Minibinder variants against an Arabidopsis Gnk2-homologous domain

The target is the Gnk2-homologous domain of cysteine-rich repeat secretory protein 55 from Arabidopsis thaliana.

Target sequence: DSIWQLCNTNSNISASSQVSKNIDSLLATLVSKTPSKGFKTTTSSSYNNKEKVYGLAQCRGDISNTDCSTCIQDAAKKIREVCQNQSDSRILYDFCFLRYSQENF

Starting binder sequence: DLDKLIEEALDIAMQPAPKGASAAVLKEWSKELKKAKSKKEVYEIAERIAKEYGFDELIPVMKKLEKEKISAKRLLNIYSFILSFKANQHQ

Modelled complex:
């Protein structure tokens, strides 16, 4: 389970919106790319750089790549379950942290 | 409120850090923290690490977190992540 999560209620979006789709793409990238270095930032946008979202994932530096991968997968699934209608969301697990937003952070 | 304290700690941890830590150092921090027998001792170890690495701005929020109704294990995990996250902000 997560330790802490924040769905910013000032960032509401429809689950069917392009921003929501870009978040899903961004999370897929974070799931695949974070474990190798334990840290990844990325962006996702529509063509012409619209509906841009920024994302960050970080695992603790003292865990294996496998444990990092498992944590980021679980966090990505959970954050969309609980923050489905927000574009600015954060989640903290024992071993990892995940955040996305439409504003660069 | 625990949620607000965690948010504050993460916001502080995202600011630039004066000193970073290797993977080996991060593992040693984890080992030291795991030796703690109480929440107070977890905080004291984390405070020492923060002072050594120049993360002094984390100390007030870490002190407040220690007072929350959470287990020593949960506090250890929160501190371990916050310190690792802060160290990663070193340029």
């Amino acid at each position: 389970d997560s330790i802490w999560q924040l769905c910013n209620t000032n960032s509401n979006i429809s689950a069917s919106s392009q921003v929501s789709k870009n978040i899903d793409s961004l999370l897929a990238t974070l799931v695949s790319k974070t474990p190798s270095k334990g840290f990844k930032t990325t962006t996702s946008s529509s063509y012409n750089n619209k509906e841009k979202v920024y994302g960050l994932a970080q695992c603790r530096g003292d865990i294996s790549n496998t444990d990092c991968s498992t944590c980021i997968q679980d966090a990505a699934k959970k954050i969309r379950e609980v923050c489905q209608n927000q574009s600015d969301s954060r989640i903290l697990y024992d071993f990892c942290f995940l955040r996305y937003s439409q504003e660069n952070f | 409120d625990l949620d607000k304290l965690i948010e504050e700690a993460l916001d502080i941890a995202m600011q630039p850090a004066p000193k970073g830590a290797s993977a080996a150092v991060l593992k040693e921090w984890s080992k030291e923290l795991k030796k703690a027998k109480s929440k107070k001792e977890v905080y004291e170890i984390a405070e020492r690490i923060a002072k050594e690495y120049g993360f002094d701005e984390l100390i007030p929020v870490m002190k407040k977190l220690e007072k929350e109704k959470i287990s020593a294990k949960r506090l250890l995990n929160i501190y371990s992540f916050i310190l690792s996250f802060k160290a990663n902000q070193h340029q």

All structures and effects on binding described here come from computational prediction, and none is measured.

The first candidate, p.Leu26Gln in binder helix 2, is predicted to be harmless. Leucine rests against the target's loop residue Gly61, while glutamine also hydrogen-bonds to its backbone and reaches target Asp62. Elsewhere, binder Asp3 stops packing against target Trp4. Only improvements are carried forward, so the starting design remains the parent.

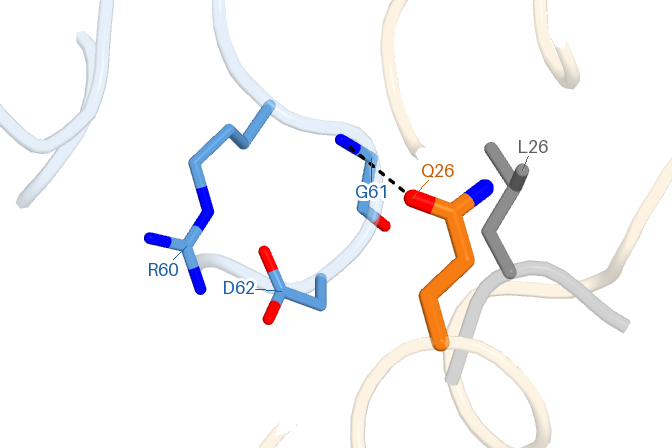
The p.Leu26Gln edit beside target Arg60, Gly61 and Asp62, with the old side chain gray, the new one orange and target residues blue. The close-ups each come from a single predicted structure, whose polar contacts are dashed; only those that persist from model to model count as bonds in the text.

With p.Ser84Thr in helix 5, the design is predicted to bind worse. Serine's hydrogen bond to the backbone of target Gly61 gives way to packing against target Gln58, perhaps because the branched side chain positions its hydroxyl differently. Binder Asn88 gains contact with target Phe39, but binder Ile78 loses target Ile3.

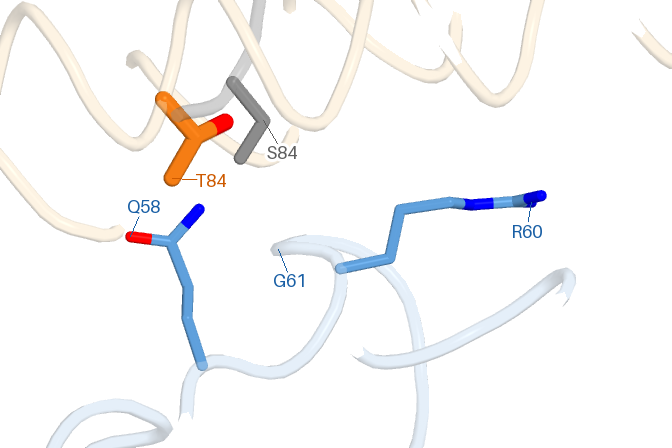
The p.Ser84Thr edit with target Gln58, Arg60 and Gly61.

In helix 1, p.Asp3Gln is computed to be neutral. Both residues lie against target Trp4 and make a backbone hydrogen bond to it, which probably needs no acidic side chain. A salt bridge appears between binder Arg74 and target Asp94 without evident benefit.

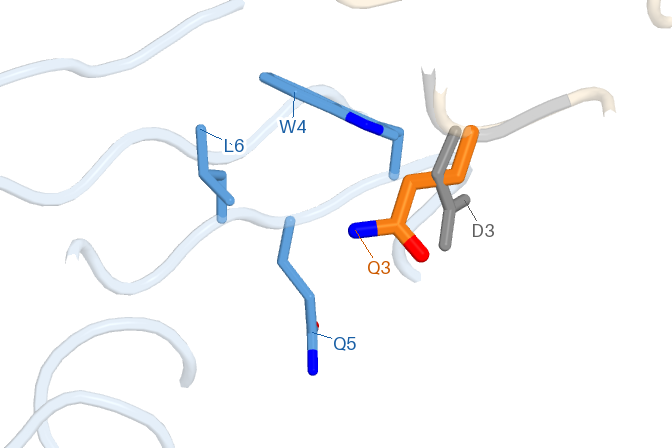
The p.Asp3Gln edit with target Trp4, Gln5 and Leu6.

The helix 5 edit p.Ile78Tyr is predicted to be tolerated, with no gain. Tyrosine keeps isoleucine's contact with target Ile3 and adds a hydrogen bond to its backbone, while binder Glu7 picks up target Leu6. The site seems to have room for a ring without needing one.

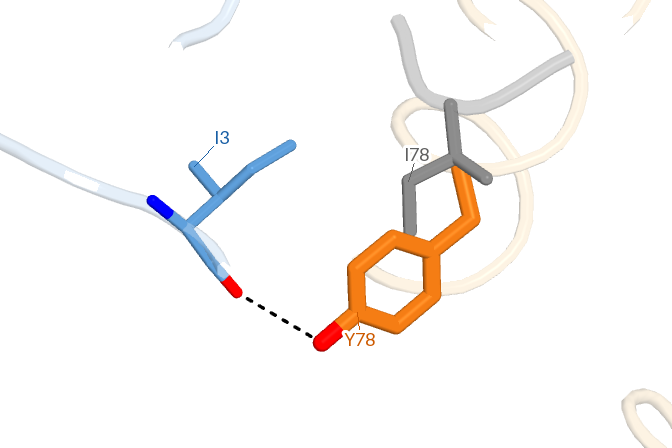
The p.Ile78Tyr edit next to target Ile3.

Candidate p.Ile6Phe/p.Phe81Asp is predicted to be severely damaging. In the parent, Ile6 touches target Trp4, and Phe81 sits among target Arg60, Leu92, Cys96 and Phe97. The candidate cannot be placed reliably on the target. Burying a carboxylate in that largely nonpolar site is a plausible cause, although neither edit is tested alone.

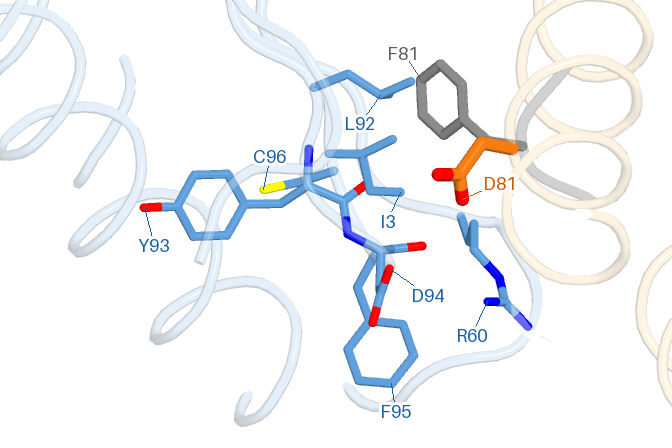
The p.Phe81Asp edit laid onto the parent's pose, with target residues including Arg60, Leu92, Phe95 and Cys96.

The pair p.Glu7Asn/p.Leu26Lys gives a poorer predicted binder. Binder position 7 stays against target Trp4, but its salt bridge to target Arg90 becomes a hydrogen bond. Lys26 touches target Gly61 as leucine does. Either the lost charge pair or the added positive charge could be responsible.

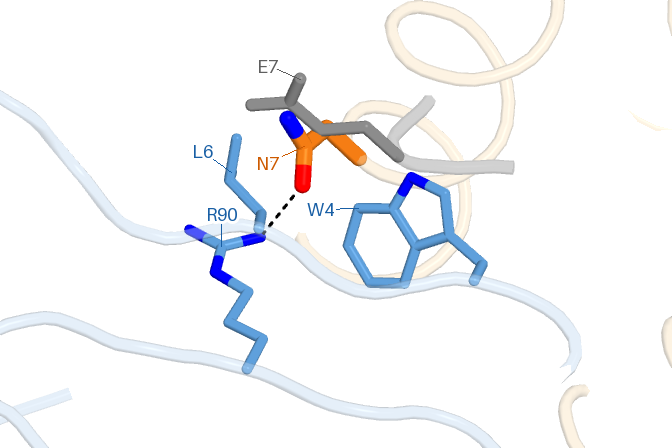
The p.Glu7Asn edit with target Trp4, Leu6 and Arg90.

Next, p.Asp3Trp/p.Ser80Glu is computed to be unfavorable. The parent's Asp3 lies against target Trp4, and its Ser80, in helix 5, only grazes target Arg60. Glutamate might in principle pair with that arginine, but the modelled complex is too uncertain to show new contacts or implicate either edit.

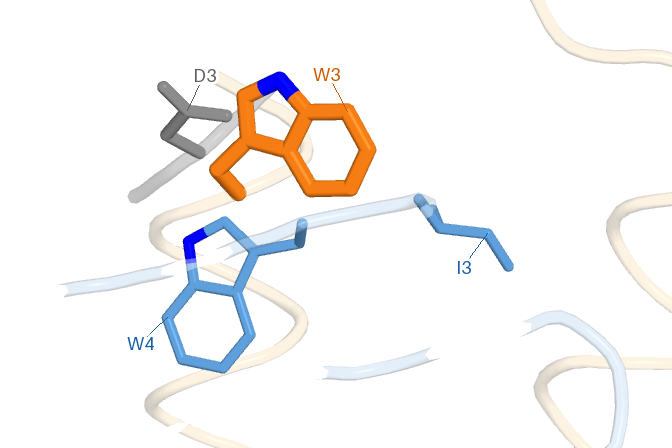
The p.Asp3Trp edit with target Ile3 and Trp4.

On its own, p.Leu10Ala in helix 1 is predicted to be harmful. Leucine spans the target's aromatic strand residues Trp4 and Phe97, and with alanine no dependable binding arrangement emerges. A methyl group is probably too small to cover this hydrophobic patch.

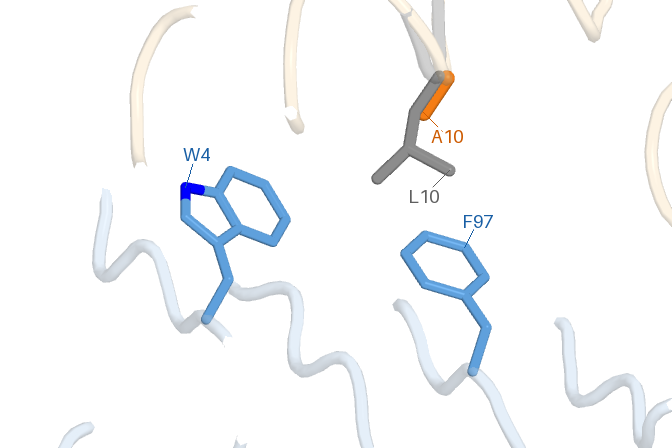
The p.Leu10Ala edit superimposed on the parent's pose, with target Trp4 and Phe97.

Candidate p.Asp11Trp/p.Asn88Leu is predicted to bind about as well as the parent. In helix 1, Trp11 gives up aspartate's salt bridge to target Arg90 and finds no lasting partner. In helix 5, Asn88 packs against target Gln58, whereas leucine only brushes Gln58, Cys59 and Gly61. The salt bridge appears dispensable here, though contact shifts elsewhere may compensate.

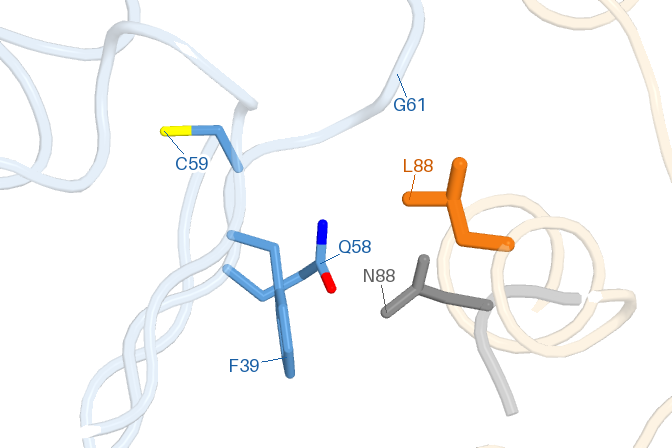
The p.Asn88Leu edit with target Phe39, Gln58, Cys59 and Gly61.

Together, p.Val42Ala/p.Ser84Asn are predicted to be harmless. Binder position 42, in helix 3, has no stable contact with the target in either form. Asn84 preserves the hydrogen bond to the backbone of target Gly61 and also touches target Arg60. Keeping that bond may be why asparagine fares better than threonine.

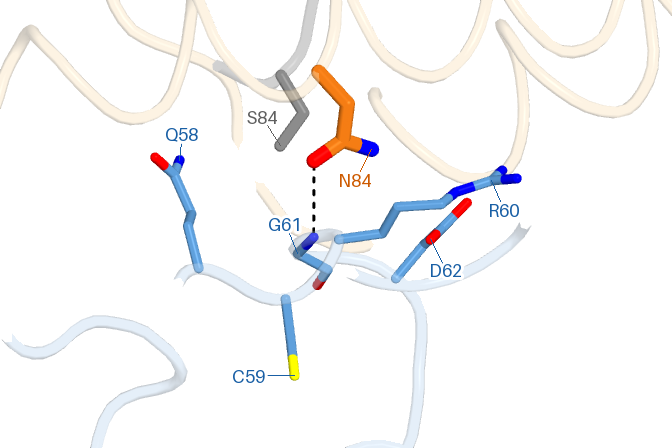
The p.Ser84Asn edit with the target stretch from Gln58 to Asp62.

Predicted binding is essentially unchanged by p.Asn88Tyr. Where asparagine leans on target Gln58, tyrosine makes a backbone hydrogen bond with it, meets target Phe39 and bonds to the backbone of target Lys37. The contacts do not explain why these additions bring no benefit.

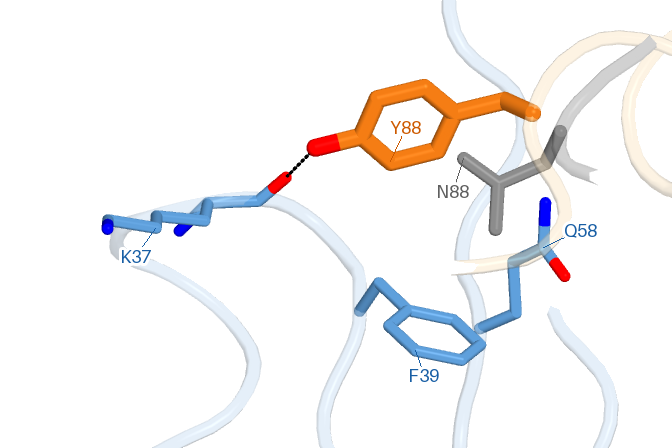
The p.Asn88Tyr edit with target Lys37, Phe39 and Gln58.

In helix 5, p.Phe81Leu is computed to be strongly favorable. Leucine keeps target Arg60, Leu92 and Cys96, gives up Phe97, and adds Gln58, Cys59 and Phe95. Binder Arg74 forms a salt bridge with target Asp94, binder Lys27 reaches target Gly61, and binder Ser84 takes over from Phe85 against target Gln58. A smaller side chain that is still hydrophobic may let the helix settle better onto the target's strands. This candidate becomes the parent.

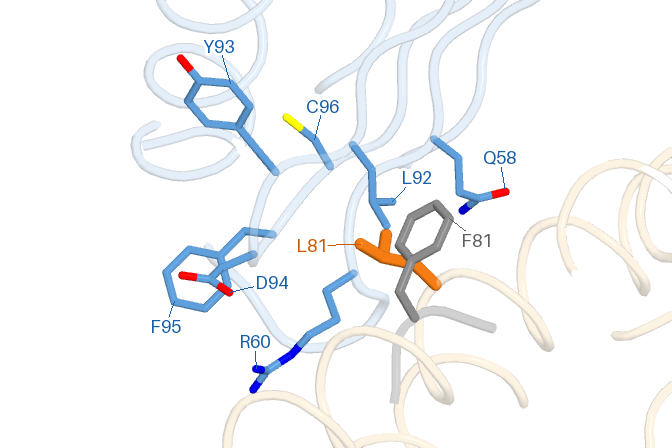
The p.Phe81Leu edit with target Gln58, Arg60 and Leu92 through Cys96.

Built on that parent, p.Glu7Gln/p.Phe85Ile is a far better predicted binder. Glu7 here touches target Trp4 and Leu6, with no salt bridge to lose, and glutamine retains only Trp4. In helix 5, Phe85 contacts target Phe39, Leu56 and Phe97, whereas isoleucine lies against Gln58 and Phe97. Binder Met14 now reaches target Leu56. Replacing another ring may improve the fit, but the credit cannot be divided between the edits. Both pass into the new parent.

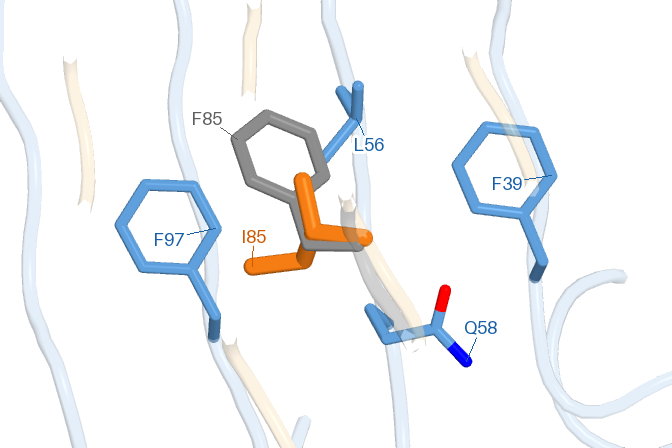
The p.Phe85Ile edit with target Phe39, Leu56, Gln58 and Phe97.

The edit p.Ser84Tyr is predicted to be damaging. Serine in this parent touches target Gln58, and tyrosine extends to Arg60 and Gly61 as well. Binder Lys27, however, loses target Gly61 and Asp62, which suggests that the ring crowds helix 2 away from that loop.

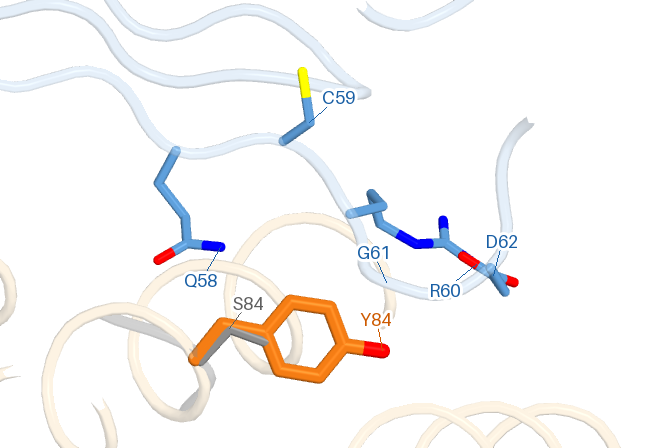
The p.Ser84Tyr edit with target Gln58 through Asp62.

With p.Gln7Ile/p.Asn77His, the design is predicted to bind worse. Ile7 keeps target Trp4 and adds Leu6. In helix 5, Asn77 hydrogen-bonds to target Arg60 and Asp94; histidine keeps the Arg60 bond, bonds to the Asp94 backbone and touches target Phe95. Binder Asp3 loses its backbone bond to target Trp4, and binder Met14 trades target Leu56 for Phe97 and Arg99. Helix 1 may be seated less well, through either edit.

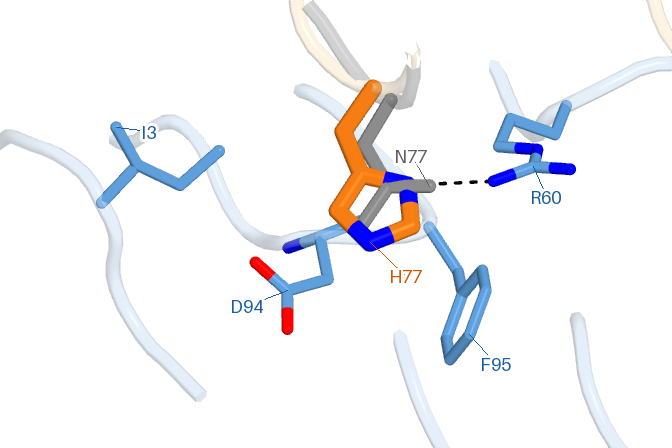
The p.Asn77His edit with target Ile3, Arg60, Asp94 and Phe95.

Candidate p.Leu10Ala/p.Asn88Leu is computed to be highly unfavorable. Ala10 still touches target Trp4 but no longer reaches Phe97. Leu88 stays on target Phe39 without asparagine's hydrogen bond to Gln58, and binder Met14 loses target Leu56. The earlier result for alanine alone points to position 10, though the lost hydrogen bond may add to the cost.

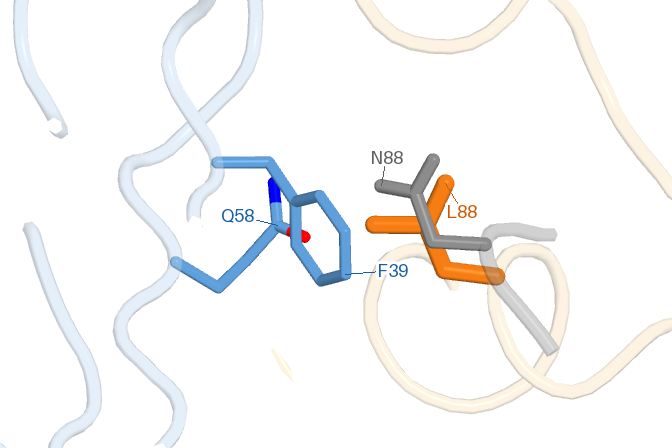
The p.Asn88Leu edit with target Phe39 and Gln58.

The combination p.Asp3Leu/p.Leu10Val is predicted to be tolerated, ranking level with the parent, which stays in place. Leu3 retains both the packing and the backbone hydrogen bond with target Trp4. Val10 touches target Trp4 and Phe97 just as leucine does, so it appears large enough for this patch.

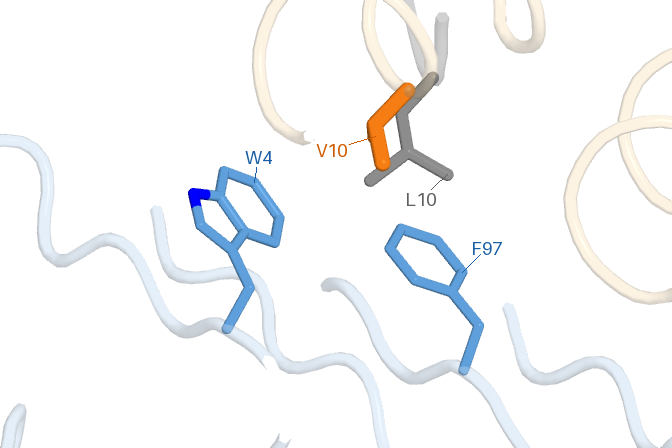
The p.Leu10Val edit with target Trp4 and Phe97.

The best design of the series is p.Glu7Gln/p.Phe81Leu/p.Phe85Ile. It is predicted to bind far better than the start, and its interface is modelled with confidence.

Final binder sequence: DLDKLIQEALDIAMQPAPKGASAAVLKEWSKELKKAKSKKEVYEIAERIAKEYGFDELIPVMKKLEKEKISAKRLLNIYSLILSIKANQHQ

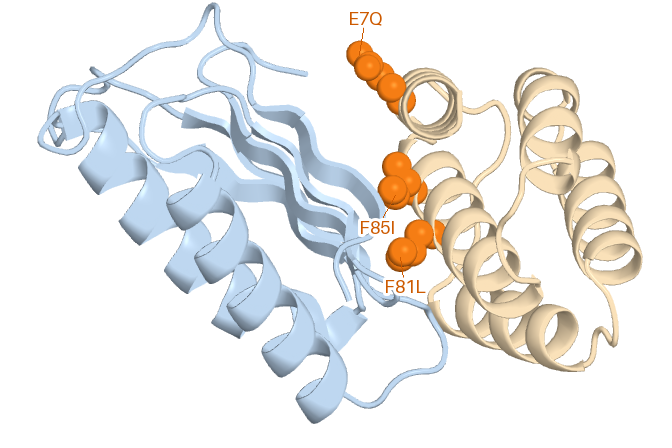
The whole final complex, with the target pale blue, the binder pale orange and the side chains that differ from the start as orange spheres.

The predictions favor a binder that lays medium-sized aliphatic side chains from helices 1 and 5 across the target's strands. The clearest preference is for leucine at binder position 81, near target Arg60, Leu92 and Cys96. Isoleucine at 85 is favored in combination with glutamine at 7, and position 10 calls for leucine or valine to span target Trp4 and Phe97. Around this core, the best model pairs binder Asn77 with target Arg60 and Asp94, binder Arg74 with target Asp94, and binder Asn88 with target Gln58. Binder position 84 suits serine, with asparagine also accepted in the starting background.

The predictions argue against alanine at binder position 10 and against threonine or tyrosine at 84. Phenylalanine at 81 is much poorer than leucine, and a negative charge there is suspect, although seen only in a paired edit. Extra hydrogen bonds from positions 26, 78 and 88 bring no computed gain, so the fit of the hydrophobic core appears to matter more than added polar contacts around it.